The target is an ACT domain-containing protein from the PVC group.

Target sequence: MSNALCSVVKGKQISVFLDDKPGTLANVAAVLGSHHINIYALSLAEGIGHGYVRLVVNKHDEARQILHDAGELVMERDVLLLELSNQPGSLGVIAQVLSEKGINLDYAYCAGGPSVDKGLIVIKVDDTDKALEVLSTTH

Starting binder: SAAADAAQMKRLFREAAGGGVLISAELVDDDDPEPTSVLVRYRYRDDDDDDDDGAVRERVVDLRGLPPSLVRLIRSFLRAT

The predicted pose of the binder on its target:
Amino acid sequence: MSNALCSVVKGKQISVFLDDKPGTLANVAAVLGSHHINIYALSLAEGIGHGYVRLVVNKHDEARQILHDAGELVMERDVLLLELSNQPGSLGVIAQVLSEKGINLDYAYCAGGPSVDKGLIVIKVDDTDKALEVLSTTH
Amino acid sequence: SAAADAAQMKRLFREAAGGGVLISAELVDDDDPEPTSVLVRYRYRDDDDDDDDGAVRERVVDLRGLPPSLVRLIRSFLRAT
Repeated sequence: MSNALCSVVKGKQISVFLDDKPGTLANVAAVLGSHHINIYALSLAEGIGHGYVRLVVNKHDEARQILHDAGELVMERDVLLLELSNQPGSLGVIAQVLSEKGINLDYAYCAGGPSVDKGLIVIKVDDTDKALEVLSTTH
Repeated sequence: SAAADAAQMKRLFREAAGGGVLISAELVDDDDPEPTSVLVRYRYRDDDDDDDDGAVRERVVDLRGLPPSLVRLIRSFLRAT
């Protein structure tokens, strides 16, 4: 029985293209903040001369529309939102379970600190519905 | 330039959405190391002026014939998402 996984639900992620001029992370955050949208988790990635930010927010459809209307290039992805206990190896157990069921884990990122008991983990997999079913039944 | 490629990518996806709202885009046949097609999902705006309930539509965008630097940028961004 996995005591690490407290909850798992399907959620949505916004991915925002960040060019090397306007549209920096600060501007994206300012636009969302001015519309009272909270960022639950974020992951910044970089490429050559450009960046990308992944966001999980409290008002997904509104945030996507706001960023789109501000001229940003945004993409939506299905993700799983996991609440895990902050114990060593918690993510590794989840990854192993998914691997045994033939589900590829594309990436994961965390929101939480070393002083909290539980953290939010965002995972992107190749089959979101199957992964949700697997993780929901693997208590 | 990198700025010109970014502007062209943004324009390409806006045009692919046909005046609607872009929702997502993904590389078709992700097993191919050099995919040439992008499946674009967008919210179609119906003829009602104030209706937000537009249908979700799909369109395939062909990358063949685009400048190589632009294709590399598109692939990099879509793989990052």

All structures and outcomes here are computed predictions about the interface, not measurements.

## Step 1

Q: What do F77Y and L78R do together?

A: They are predicted to weaken binding greatly. The binder's Phe77 nestles among the target's Phe17, Tyr52, Leu73 and Met75; tyrosine keeps only Tyr52 and Met75, while the new Arg78 makes a backbone hydrogen bond to target Arg77. A hydroxyl may suit this greasy patch poorly, though neither replacement is tested alone.

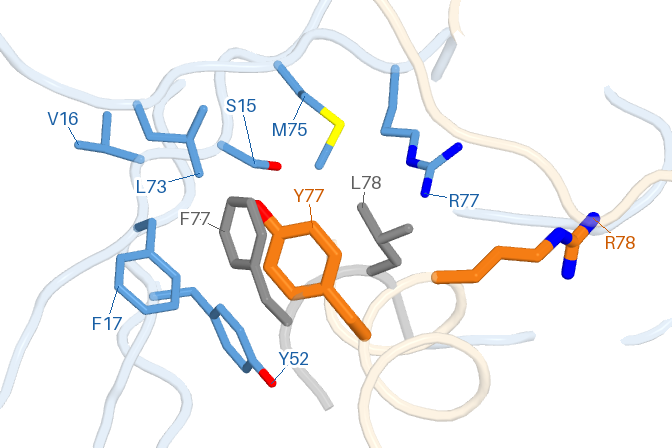
F77Y and L78R near target Phe17, Tyr52, Leu73, Met75 and Arg77, with old side chains gray, new ones orange and target residues blue. Dashes in these pictures mark polar contacts in a single prediction; the text follows the consensus of the predictions, so the two can differ.

## Step 2

Q: How does the starting binder fare with K10R and T81V?

A: Predicted binding holds about steady. Like lysine, Arg10 touches target Phe17 and Leu73 and forms a salt bridge with Asp19. Valine at 81 trades threonine's hydrogen bonds to target Arg77 for contact with Tyr52 and Met75, perhaps an even exchange.

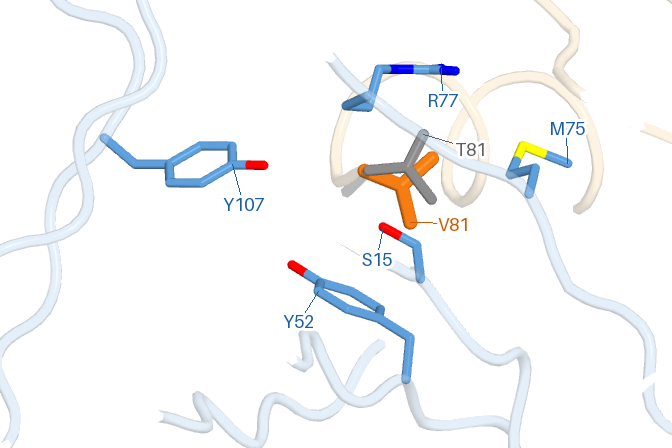
T81V with target Ser15, Tyr52, Met75, Arg77 and Tyr107.

## Step 3

Q: What about A2L with S76A?

A: In silico, little changes. Leu2, in the binder's first helix, merely grazes target Ile48, Gly49 and His50. Alanine at 76 gives up serine's hydrogen bond to target Tyr52, so that bond seems dispensable.

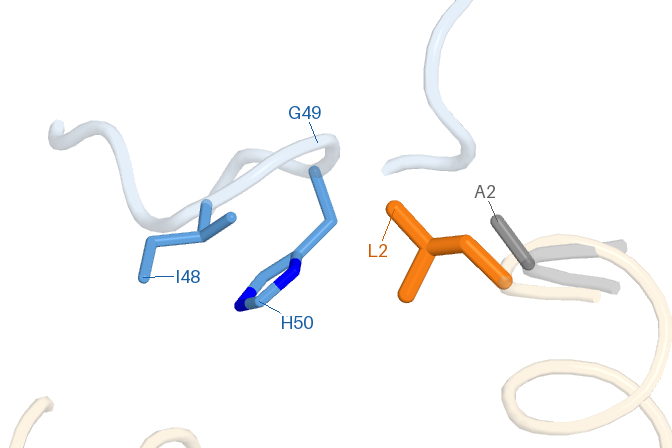
A2L beside target Ile48, Gly49 and His50.

## Step 4

Q: What happens with A25K, in the binder's first strand?

A: It underperforms badly in silico. Lysine keeps alanine's backbone hydrogen bond to target Arg77 but loses its contact with Met75, as does the binder's Phe13. A long, charged side chain probably fits poorly beside that methionine.

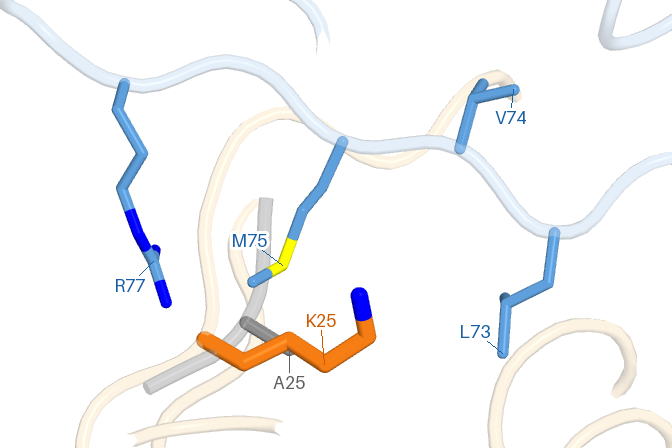
A25K with target Leu73, Val74, Met75 and Arg77.

## Step 5

Q: What comes of M9L and P33D?

A: The pair performs much like the starting binder in silico. Methionine at 9 reaches target Phe17 and Leu73, while the shorter leucine reaches only Phe17. The binder's loop position 33 has no lasting target contact either way.

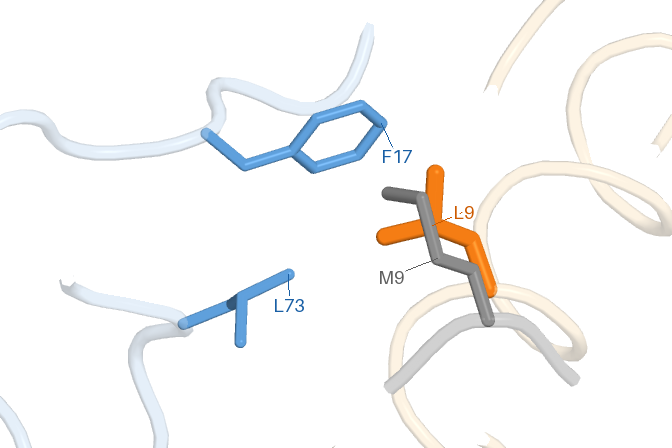
M9L near target Phe17 and Leu73.

## Step 6

Q: And M9L alone?

A: Again, predicted binding scarcely moves. Leu9 still rests against target Phe17, and the binder's Leu78 gains contact with target Met75. Reaching target Leu73 from position 9 appears optional.

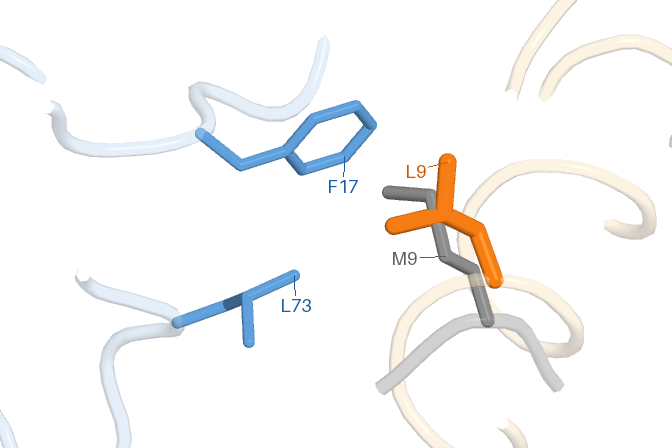
M9L alone, with target Phe17 and Leu73.

## Step 7

Q: How do M9E and A80L compare with the best design so far?

A: They underperform in silico. Glu9 touches target Phe17 but no longer Leu73, and Leu80 keeps alanine's contacts while adding a backbone hydrogen bond to target Tyr52. The binder's Leu73 also leaves target Phe17. Either charge beside that ring or bulk at 80 could be responsible.

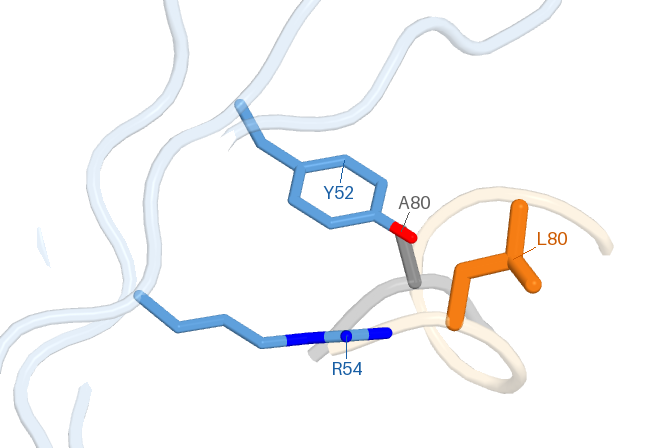
A80L with target Tyr52 and Arg54.

## Step 8

Q: What does S24N do in the first strand?

A: It is predicted to strengthen binding, and becomes the best design so far. Serine only brushes target Met75, Glu76 and Arg77, whereas asparagine settles against Glu76. Its longer, neutral side chain plausibly fills out the place where binder and target strands pair.

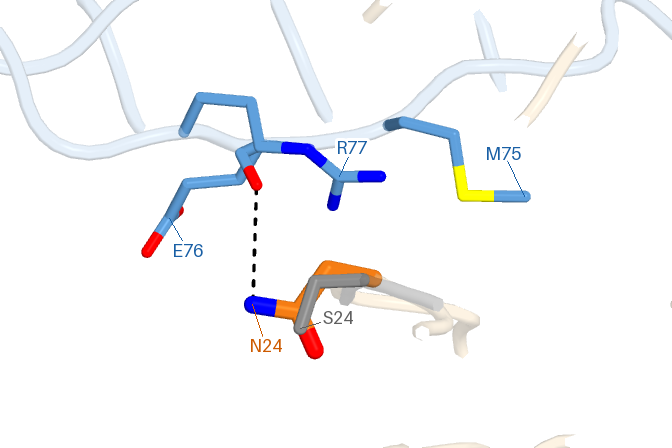
S24N beside target Met75, Glu76 and Arg77.

## Step 9

Q: With S24N carried forward, what follows from K10F and T81Q?

A: Predicted binding weakens. Phe10 gains target His50 but cannot make lysine's salt bridge to Asp19, and the binder's Ala6 and Met9 lose target Phe17. Gln81 hydrogen-bonds to target Ser15 but gives up threonine's contacts with Met75 and Arg77. Either change could matter.

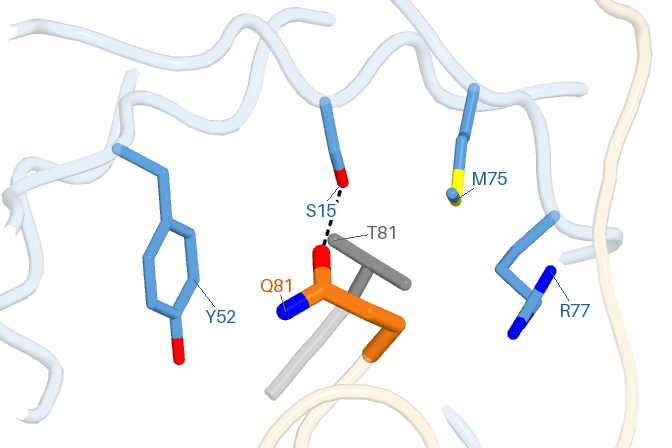
T81Q with target Ser15, Tyr52, Met75 and Arg77.

## Step 10

Q: What happens with M9N and A25D?

A: The variant underperforms severely in silico, and its position on the target cannot be reliably predicted. Before the change, Met9 touches target Phe17 and Leu73, and Ala25 touches Met75. Polar groups may disrupt these nonpolar contacts, but that remains conjecture.

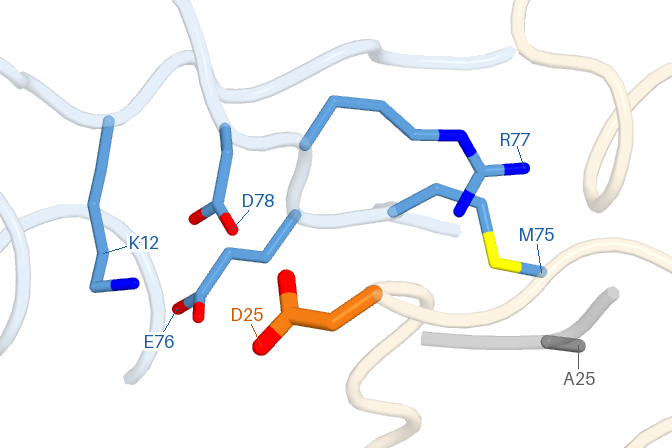
A25D, laid onto the earlier design's pose, near target Met75, Glu76, Arg77 and Asp78.

## Step 11

Q: How about two histidines, A2H and V21H?

A: They make no real difference in silico and are left behind. His2 leans on target Gly49. His21 keeps valine's contact with target His68 but swaps Gln65 for a hydrogen bond to Asp69, suggesting some latitude beside this target helix.

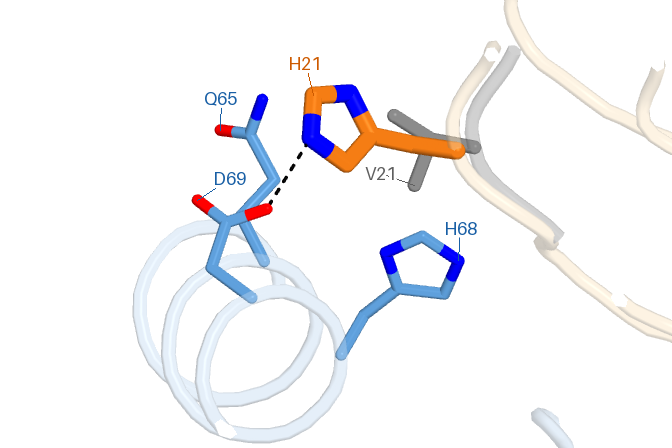
V21H with target Gln65, His68 and Asp69.

## Step 12

Q: What does Q8A do in the first helix?

A: It leaves predicted binding essentially unchanged and is not kept. Neither glutamine nor alanine here makes a sustained contact with the target.

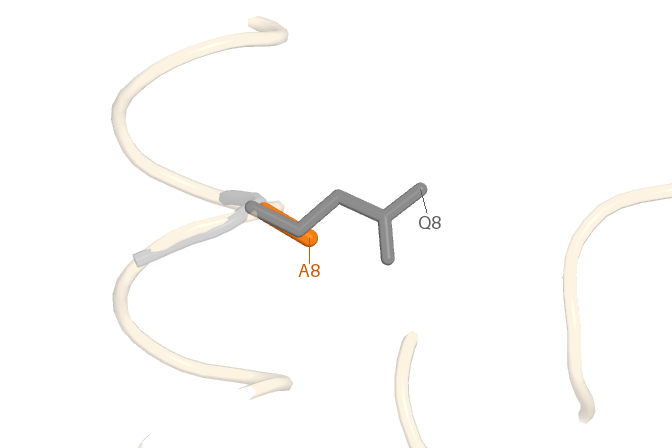
Q8A, with no target residue close enough to draw.

## Step 13

Q: And Q8A together with E26D?

A: This pair outperforms the best design so far in silico, and both replacements are kept. The binder's Glu26 hardly reaches target Arg77, but Asp26 forms a salt bridge with it. Since Q8A alone is neutral, E26D likely deserves the credit, its shorter side chain perhaps placing the charge better.

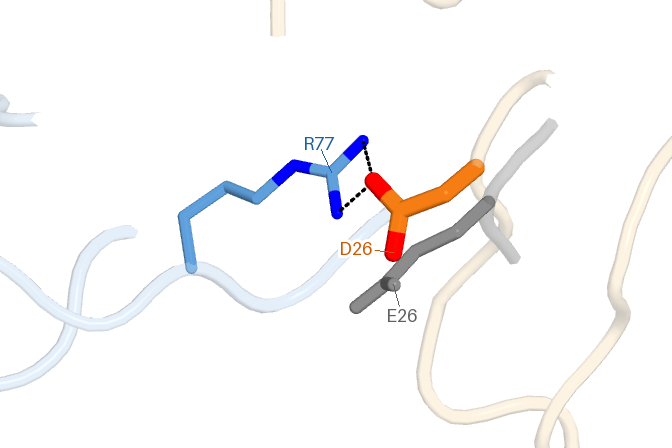
E26D with target Arg77.

## Step 14

Q: What do R43Q and L70A add to that design?

A: Together they are predicted to strengthen binding, and both carry forward. Arg43, in the binder's second strand, has no stable contact beforehand; glutamine hydrogen-bonds to target Arg64, a plausible gain where two arginines would repel. The binder's Arg14 and Gly20 also gain hydrogen bonds to target His68. Position 70 stays clear of the target, though an indirect contribution is possible.

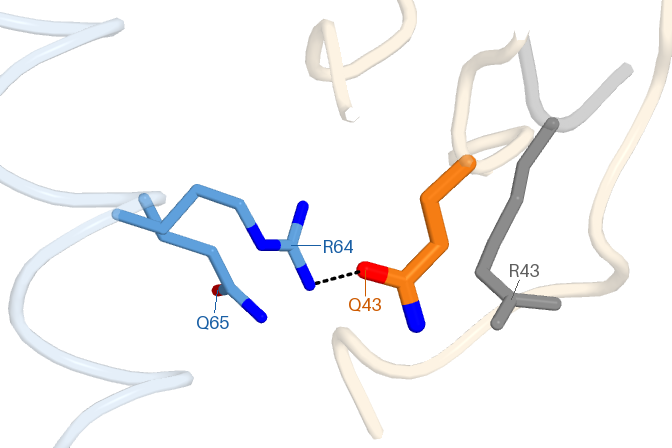
R43Q near target Arg64 and Gln65.

## Step 15

Q: What is the effect of N24D with T81V?

A: The combination underperforms in silico. Asp24 gains a salt bridge to target Arg77 but loses asparagine's contact and hydrogen bond with Glu76, which may repel it. Val81 loses threonine's hydrogen bonds to target Arg77 and Tyr107. T81V was tolerated in an earlier pair, hinting at N24D without isolating it.

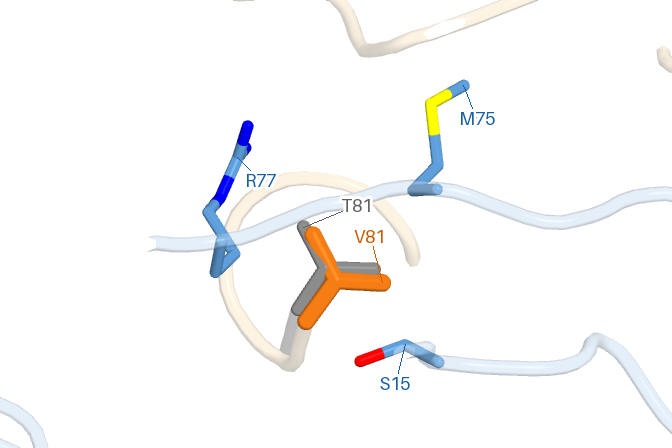
T81V with target Ser15, Met75 and Arg77.

## Step 16

Q: What about L73P and A80G, in the second helix?

A: They are predicted to weaken binding. The binder's Leu73 lies against target Phe17 and His50, whereas proline only skims Ile48 and His50. Gly80 makes backbone hydrogen bonds but loses alanine's packing against target Tyr52. Both new residues also tend to destabilize helices.

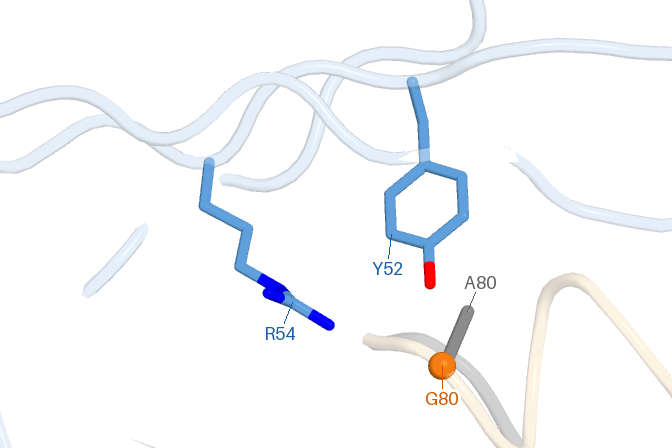
A80G with target Tyr52 and Arg54.

## Step 17

Q: How do R14K and A25L fare?

A: They underperform the best design so far in silico. Lysine at 14 loses arginine's hydrogen bonds to target His68. Leu25 keeps alanine's contacts, but the binder's Phe13 comes away from target Leu73 and Met75. Crowding at 25, the lost bonds, or both may explain it.

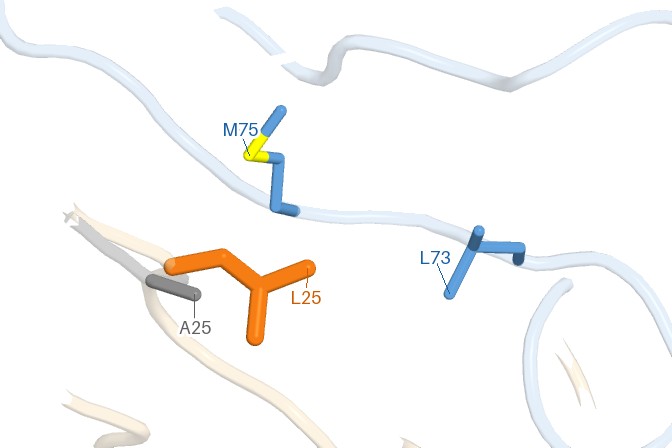
A25L near target Leu73 and Met75.

## Step 18

Q: What results from M9R and I23Y?

A: Predicted binding falls sharply. Tyr23 preserves isoleucine's backbone pairing with target Glu76 and adds a hydrogen bond to Arg64. Arg9, however, loses target Leu73 and only grazes Phe17, which the binder's Ala6 and Lys10 also leave. The first helix seems to loosen, though either replacement could be the cause.

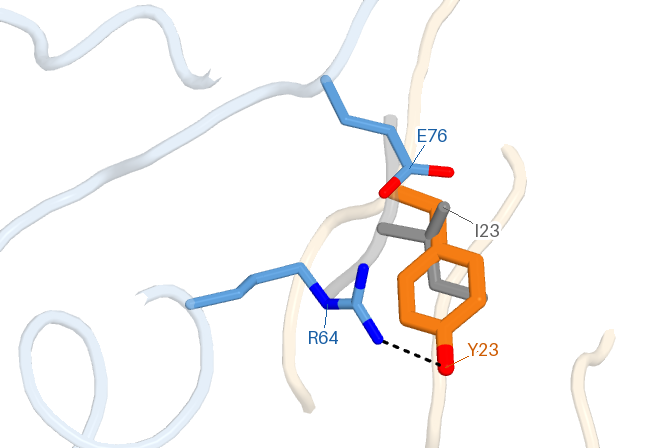
I23Y with target Arg64 and Glu76.

## What the target wants

The best design overall comes from step 14. It carries Q8A, S24N, E26D, R43Q and L70A, and far outperforms the starting binder in silico.

Final binder: SAAADAAAMKRLFREAAGGGVLINADLVDDDDPEPTSVLVRYQYRDDDDDDDDGAVRERVVDLRGLPPSAVRLIRSFLRAT

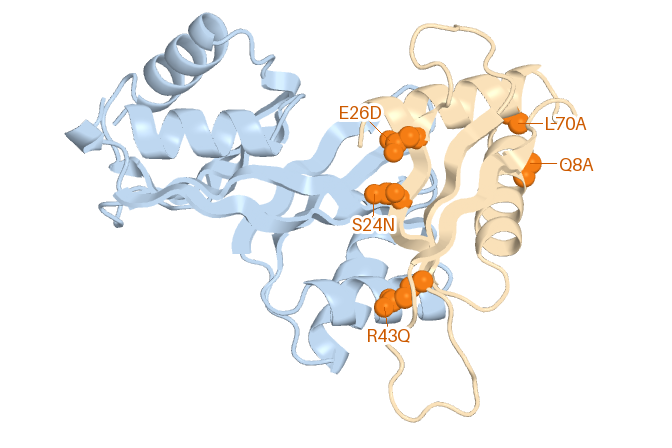
The final complex, with the target pale blue, the binder pale orange and side chains that differ from the start as orange spheres.

The predictions favor nonpolar cover for the target's Phe17, Tyr52, Leu73 and Met75. The binder supplies it with methionine or leucine at 9, phenylalanines at 13 and 77, leucine at 73 and alanine at 80. Its Ile23 pairs with the target strand, followed by neutral Asn24 against target Glu76 and small Ala25 against Met75.

Around that core, they favor matched polar partners: lysine or arginine at 10 for target Asp19, Arg14 for His68, Asp26 and Thr81 for Arg77, and Gln43 for Arg64.

The clearest thing to avoid is lysine at binder position 25. On evidence from paired replacements only, the predictions also disfavor other larger residues there, polar or charged residues at 9, aspartate at 24, tyrosine at 77, and proline or glycine in the second helix.